Engineer: The target is an HMA domain-containing protein from Marinomonas, possibly just one domain of it. Its site is a mostly helical surface with adjoining loops, and the binder is a nanobody.

Target sequence: MNLAFCHTVRLKFKQISSVDESLVMACLGQLEYVDRIHFESKKSIISFRYDASQLELDIVIDVLDALGIRLYRDSYWWRCKLAFVYYLERNIRSNARHVPHCCGKPPNGLRR

Starting nanobody: EVQLVESGGGLVQAGGSLRLSCVASGIISKMYLSAWYRQPPGNERDWVATIVGTRTAAADSVKGRFTVSRDNAKNTLYLQMNSLEPEDTATYYCWDQPNRIWGQGTLVTVSS

Predicted complex (target, then binder):
């Protein structure tokens, strides 16, 4: 895991209160390039750090969805924050490849 | 090319049992985190149950009645459904995280 390409995210989810936290930790722990996983169960927030050059946020989101934990998208703030996380991921990945690119190349597939 | 094919769906009386199978072919990555989802008529797709390694989790609505398992030698995911209720009527889909692929679905109808 290269710390130069890591970023920490704090995202809100639905239906977190009925989740087996130890199972979530085990599932996310099987993913390489993810660490510092923290649950704020009262706020339905999951925080983690990942190496954006090696792992896509969508993979983490898909794992959580398969555990019954869906992203919260009901407020403007959380939608904007999610969009910003994807934007940073895209920039980090471009820098890691050292590929010249136009700034702001939009990520397709923000929606599932 | 990777494919997931569900089978075993059909008509069953309430209180009955049914075993669904999901056969993976052409897989590049070994199955590890796999899930069953279902889509009731006219409703959104809902998470049902997940297997990760040897550990499992299930939605509260099916906990104790449905059991997910996997045979890695056959690349097959199973869903054993017991004590079926009319509310379990849906098209059931399998999903595999490492290969990031969905099956095409198998219909389960539970009559009263």
């Amino acid at each position: 895991m290269n710390l130069a390409f890591c970023h920490t995210v704090r995202l809100k989810f639905k239906q977190i209160s009925s989740v087996d936290e130890s199972l979530v930790m085990a599932c996310l722990g099987q993913l390489e390039y993810v660490d510092r996983i923290h649950f704020e169960s009262k706020k339905s927030i999951i925080s983690f750090r990942y190496d954006a050059s090696q792992l896509e946020l969508d993979i983490v989101i898909d794992v959580l969805d398969a555990l019954g934990i869906r992203l919260y998208r009901d407020s403007y703030w959380w939608r904007c924050k999610l969009a910003f996380v994807y934007y940073l991921e895209r920039n980090i990945r471009s820098n890691a490849r050292h590929v010249p690119h136009c700034c702001g190349k939009p990520p397709n597939g923000l929606r599932r | 090319e990777v494919q997931l094919v569900e089978s075993g769906g059909g008509l069953v009386q309430a209180g009955g049992s049914l075993r669904l199978s999901c056969v993976a072919s052409g897989i590049i990555s070994k199955m590890y985190l796999s899930a069953w989802y279902r889509q009731p008529p006219g409703n959104e797709r809902d998470w049902v149950a997940t297997i990760v390694g040897t550990r499992t989790a299930a939605a509260d609505s099916v906990k104790g009645r449905f059991t997910v398992s996997r045979d890695n030698a056959k690349n097959t995911l199973y869903l054993q459904m017991n004590s079926l209720e009319p509310e379990d009527t849906a098209t059931y889909y399998c999903w595999d995280q490492p290969n990031r692929i969905w099956g095409q679905g198998t219909l389960v109808t539970v009559s009263s």

Numbering sequentially along each chain, how do they meet?

Analyst: All structures and binding effects here are computed from modelled interfaces, not measured. The binder's CDR1 and CDR2 reach the target helix bearing Leu23, Cys27 and Gln30, while CDR3 lies against target Ile59, Asp62 and Val63. Binder Tyr37, Trp47 and Thr50 hydrogen-bond to the backbone of target Ala66.

Engineer: The first trial changes CDR3's Pro98, which has no stable contact with the target. Can I order P98E without worrying about losing binding?

Analyst: Yes, binding is predicted to improve, and this becomes the reference, the best design so far, on which mutations are made. Glu98 has no stable contact either. Elsewhere, binder Asp46 gains a salt bridge to target Arg70, while binder Leu33 leaves target Val63 and binder Arg100 loses its bridge to target Glu56. The benefit seems indirect.

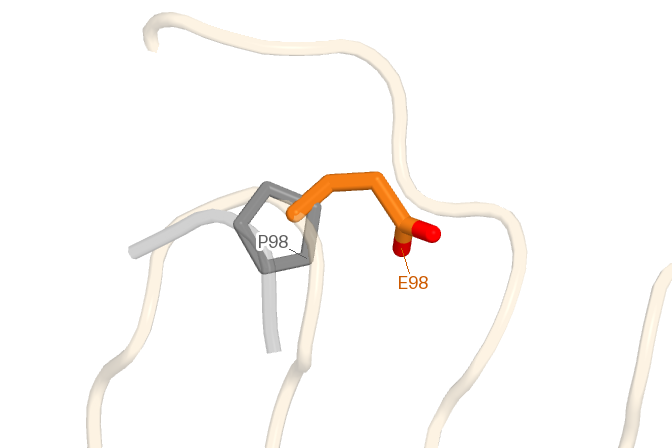
Close-up of P98E, with the old side chain gray and the new one orange; target residues, otherwise blue, are too distant to appear. Only one of the repeated predictions is pictured each time, with dashes for its possible hydrogen bonds; only those that persist from model to model count as bonds in the text.

Engineer: In CDR1, Leu33 now rests against target Cys27. How does L33V alter recognition?

Analyst: Predicted recognition worsens greatly, and no reliable binding arrangement emerges. Valine is still hydrophobic, but it is shorter and branches nearer the backbone, so it may not fill leucine's space.

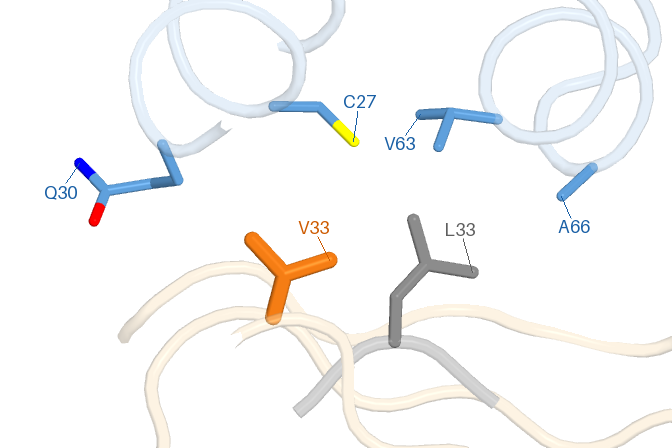
L33V beside target Cys27, Gln30, Val63 and Ala66.

Engineer: Thr50 in CDR2 hydrogen-bonds to the backbone of target Ala66. If we make T50R, do we lose affinity?

Analyst: Yes, predicted affinity falls steeply, and the binder cannot be placed with confidence. A long, charged arginine probably cannot fit where threonine's small hydroxyl meets the target backbone.

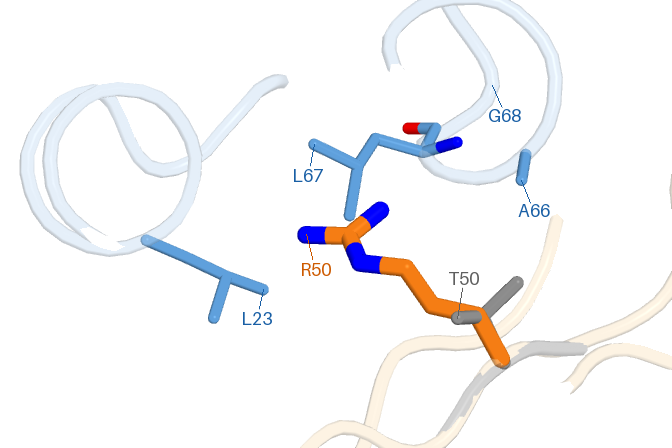
T50R laid onto the earlier design's pose, with target Leu23, Ala66, Leu67 and Gly68.

Engineer: Arg55, also in CDR2, lies against target Leu23. Is R55S likely to be harmful?

Analyst: Yes, it is predicted to be very harmful, leaving no dependable model of the complex. Serine presumably lacks the reach to cover that leucine, and it also removes a positive charge near target Asp20.

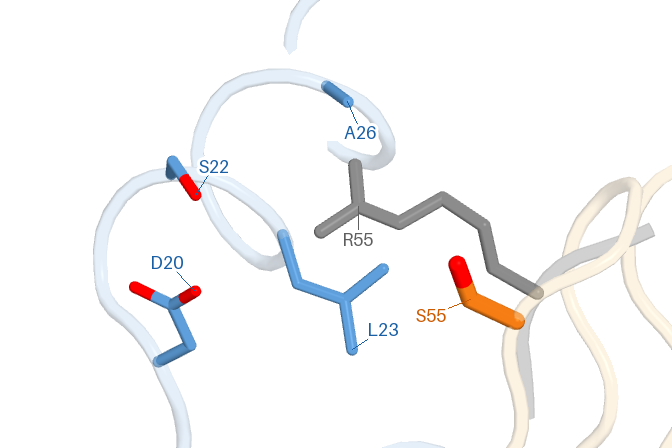
R55S beside target Asp20, Ser22, Leu23 and Ala26.

Engineer: Hypothetically, would R55H, at that same contact with target Leu23, make binding worse or better?

Analyst: Worse, in the prediction. Histidine still touches the leucine, so that contact alone seems insufficient. Being shorter and mostly neutral, it may be a poor substitute for arginine's charged tip.

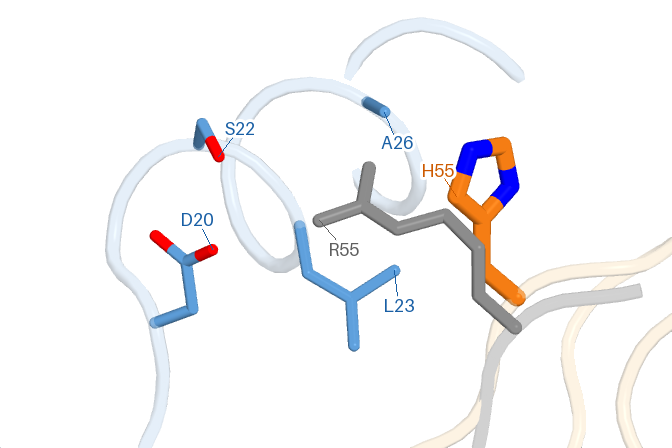
R55H with target Asp20, Ser22, Leu23 and Ala26.

Engineer: CDR1's Tyr32 leans on target Gln30. Can I order Y32F without losing binding?

Analyst: No, binding is expected to drop. The ring still meets Gln30, while binder Leu33 shifts from target Cys27 to Val63. Only a hydroxyl is removed, so that group may help position the loop beside the polar glutamine.

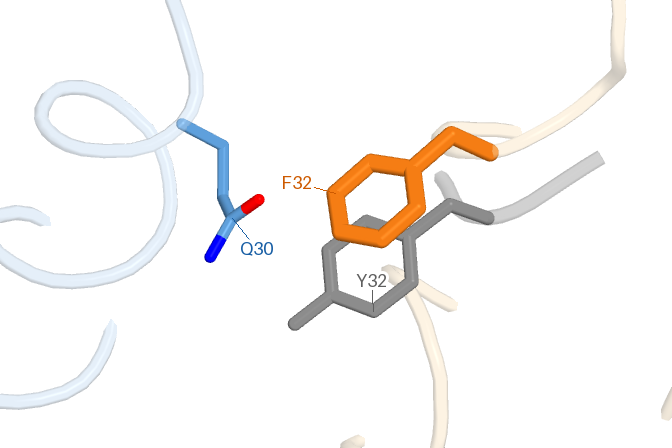
Y32F beside target Gln30.

Engineer: Trp95 in CDR3 only grazes target Asp62. How does W95R alter recognition?

Analyst: Modelled recognition worsens sharply, with no convincing placement of the binder. Arginine might seem a natural partner for aspartate, and the light original contact does not explain the loss. The tryptophan ring may support the shape of CDR3.

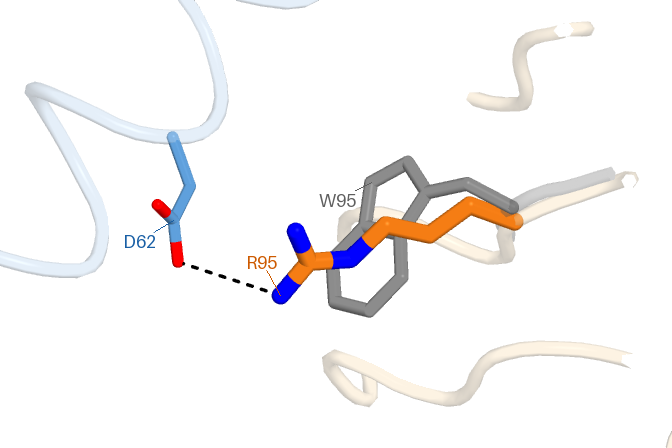
W95R beside target Asp62.

Engineer: Back at binder Thr50, bonded to the backbone of target Ala66, does T50W cost affinity?

Analyst: Yes, computed affinity falls a long way, and no trustworthy complex appears. Tryptophan removes the hydroxyl and adds a bulky ring, which probably prevents a close approach to the target helix.

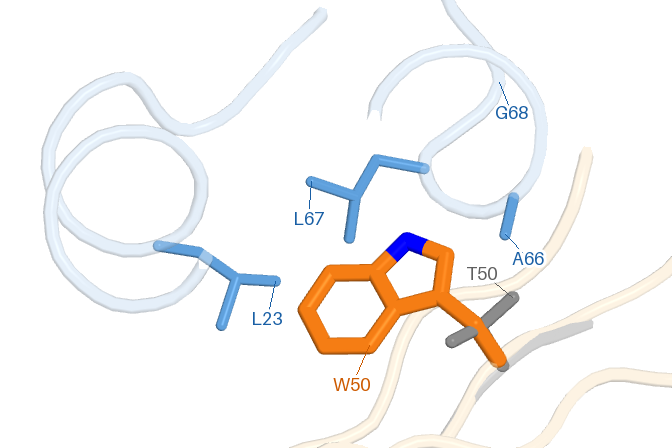
T50W overlaid on the earlier design's pose, with target Leu23, Ala66, Leu67 and Gly68.

Engineer: Is T50K, putting a flexible lysine at that backbone contact, likely to be harmful?

Analyst: Yes, severe harm is predicted, again without a settled binding position. Lysine can donate hydrogen bonds, but its amine probably sits too far out and would be costly to bury.

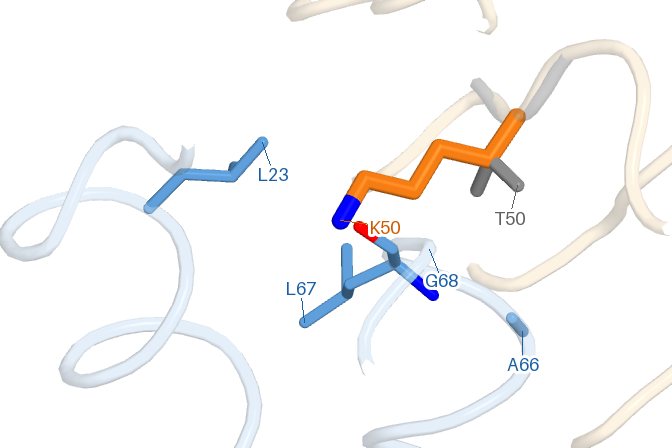
T50K laid onto the earlier design's pose, near target Leu23, Ala66, Leu67 and Gly68.

Engineer: CDR3's Gln97 sits against target Val63. Would Q97A make binding worse or better?

Analyst: Far worse, as modelled. Alanine keeps no consistent target contact, and a new contact between binder Thr50 and target Leu67 does not compensate. This position seems to need enough length to reach the valine.

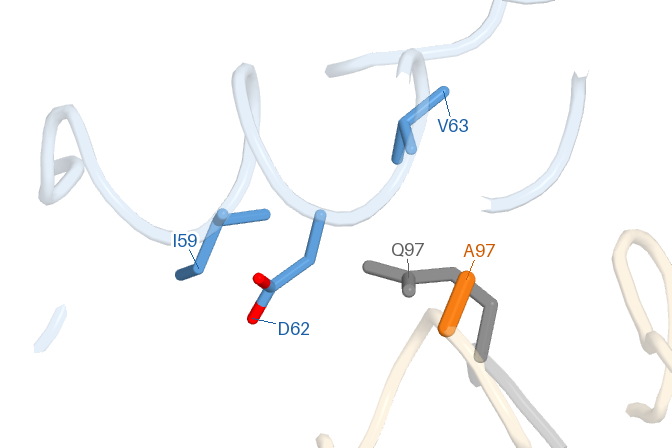
Q97A beside target Ile59, Asp62 and Val63.

Engineer: T50I keeps the branching of binder Thr50, the partner of target Ala66. Can I order it without losing binding?

Analyst: No, predicted binding drops heavily, and the docking is uncertain. Isoleucine swaps the hydroxyl for an ethyl group. Together with arginine, tryptophan and lysine, it suggests a need for the hydrogen bond, the small size or both.

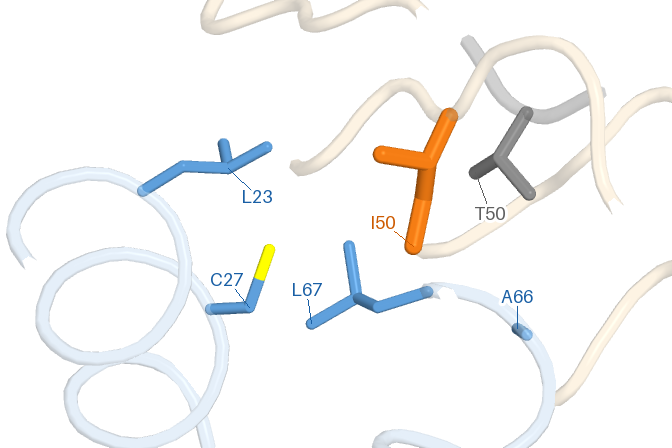
T50I with target Leu23, Cys27, Ala66 and Leu67.

Engineer: How does R55Y, where binder Arg55 meets target Leu23, alter recognition?

Analyst: Recognition is predicted to worsen greatly. Tyrosine keeps the leucine contact, so the contacts do not explain the drop. Like serine and histidine, though, it lacks arginine's long, flexible, positively charged arm.

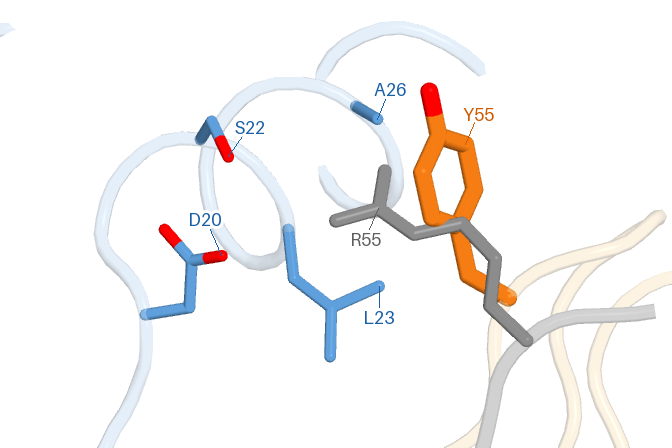
R55Y near target Asp20, Ser22, Leu23 and Ala26.

Engineer: If we make Q97L, replacing the binder glutamine against target Val63, do we lose affinity?

Analyst: No, predicted affinity is about the same, and the reference keeps glutamine. Leucine holds on to Val63 and also reaches target Leu31. That fits a need for length, with no evident reward for extra hydrophobic contact.

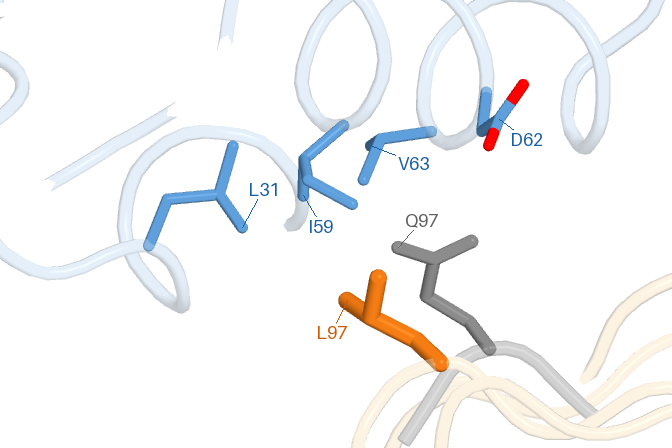
Q97L with target Leu31, Ile59, Asp62 and Val63.

Engineer: Val52 in CDR2 nestles against target Leu23 and Cys27. Is V52I likely to be harmful?

Analyst: Yes, binding is expected to suffer. Isoleucine touches the same residues, so its extra carbon finds no new partner and may crowd the helix.

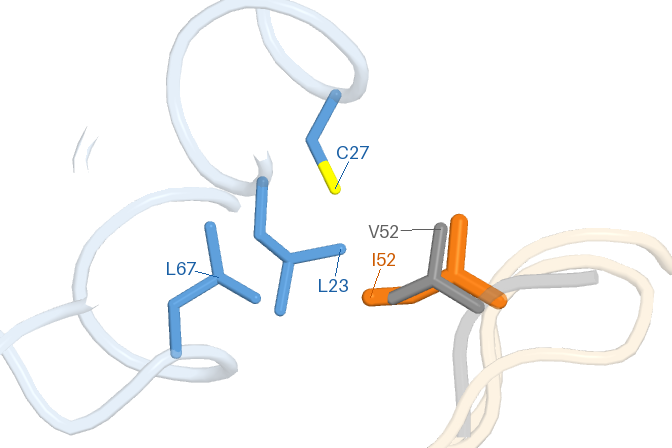
V52I beside target Leu23, Cys27 and Leu67.

Engineer: Would L33W, enlarging the binder leucine that touches target Cys27, make binding worse or better?

Analyst: Much worse, by prediction, with no well-defined complex. Since the smaller valine also fares badly, the space probably suits leucine's particular size and shape.

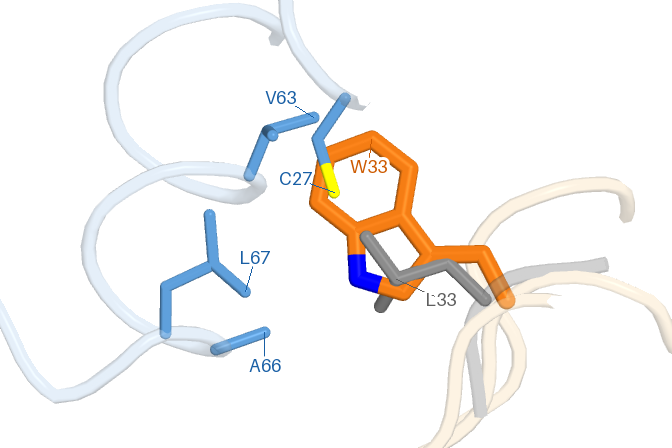
L33W overlaid on the earlier design's pose, with target Cys27, Val63, Ala66 and Leu67.

Engineer: Q97E puts a negative charge where binder Gln97 meets target Val63. Can I order it without losing binding?

Analyst: Yes, predicted binding improves, making P98E+Q97E the reference. Glutamate has glutamine's length and keeps the valine contact. Binder Tyr32 gains a hydrogen bond to target Gln30, while binder Leu33 loses contact with target Cys27. Why the charge helps so near target Asp62 is unclear; a small shift across the interface may contribute.

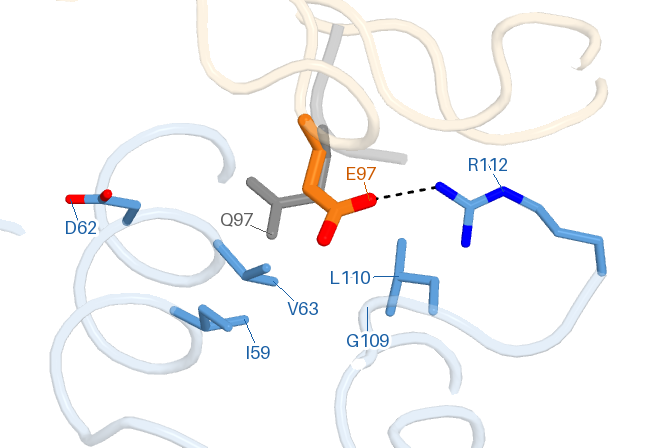
Q97E with target Ile59, Asp62, Val63, Gly109, Leu110 and Arg112.

Engineer: CDR2's Ala57 just brushes target Leu23. How does A57N alter recognition?

Analyst: Computed recognition worsens sharply. Asparagine gains a hydrogen bond to the backbone of target Ser18, but binder Trp95 loses its packing against target Asp62 and Ala66. Accommodating the larger, polar side chain may tilt the binder unfavorably.

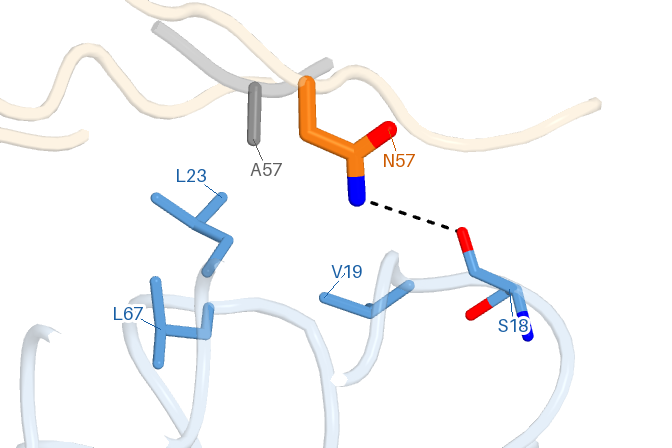
A57N beside target Ser18, Val19, Leu23 and Leu67.

Engineer: Binder Val52 still contacts target Leu23 and Cys27. If we make V52K, do we lose affinity?

Analyst: Yes, expected affinity plunges, and no credible bound arrangement remains. Lysine probably brings too much length, along with a charge, into a tight, nonpolar patch.

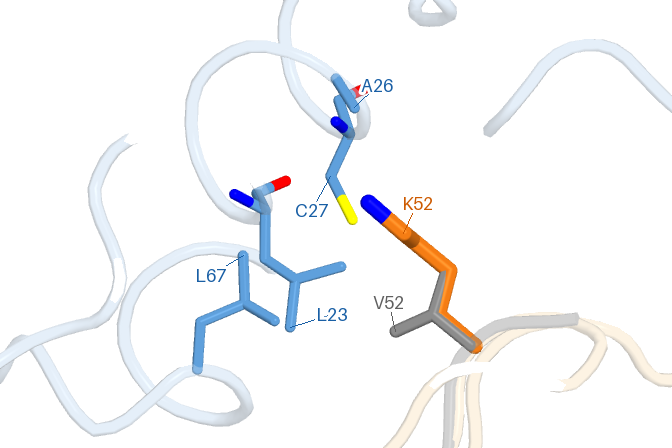
V52K laid onto the earlier design's pose, with target Leu23, Ala26, Cys27 and Leu67.

Engineer: Is V52A, trimming that same valine against target Leu23 and Cys27, likely to be harmful?

Analyst: No, it is predicted to be beneficial, and it joins the reference. Alanine only skims those residues, but binder Tyr32 and Leu33 both gain contact with Cys27. In exchange, Tyr32 loses its hydrogen bond to target Gln30, binder Trp95 loses its packing against target Asp62 and Ala66, and binder Glu97 comes close to the like-charged Asp62. Given the isoleucine and lysine results, a smaller residue may let CDR1 settle onto the helix.

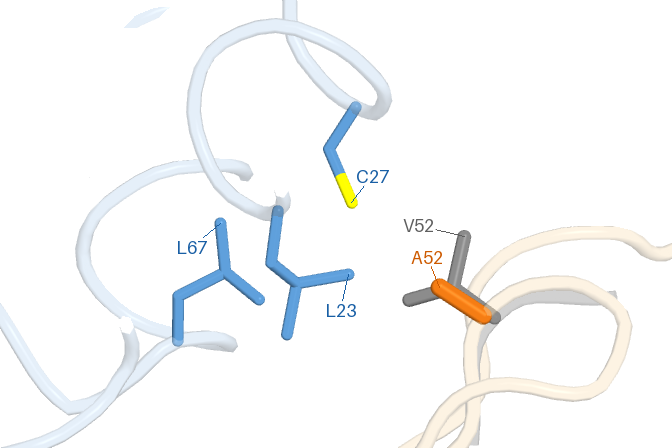
V52A beside target Leu23, Cys27 and Leu67.

Engineer: Which design is best overall?

Analyst: V52A+Q97E+P98E, which is predicted to bind far better than the start and has a confidently modelled interface.

Its sequence is: EVQLVESGGGLVQAGGSLRLSCVASGIISKMYLSAWYRQPPGNERDWVATIAGTRTAAADSVKGRFTVSRDNAKNTLYLQMNSLEPEDTATYYCWDEENRIWGQGTLVTVSS

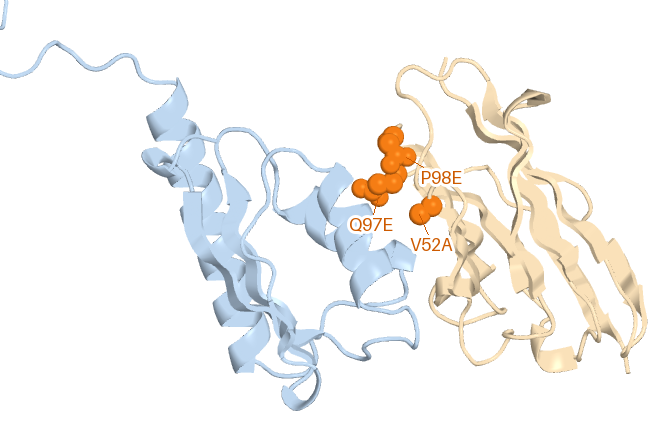
The whole final complex, with the target pale blue, the binder pale orange and the side chains of V52A+Q97E+P98E as orange spheres.

Engineer: What does this target want from a binder?

Analyst: The predictions favor hydrogen bonds to the target backbone around Ala66, from binder Thr50 and framework Tyr37 and Trp47, although those aromatics are untested by mutation. On the other helix, they favor binder Tyr32 and Leu33 against target Cys27, a small alanine at binder position 52, and binder Arg55. In the final model, that arginine covers target Leu23, hydrogen-bonds to Ser22 and forms a salt bridge with Asp20. Further bridges join binder Asp46 to target Arg70 and binder Arg100 to target Asp62.

In CDR3, they favor keeping Trp95, placing glutamate at 98 and giving position 97 enough length to reach target Val63, with glutamate the best tried. They disfavor larger side chains at binder positions 50, 52 and 57, resizing Leu33, removing Tyr32's hydroxyl and replacing Arg55.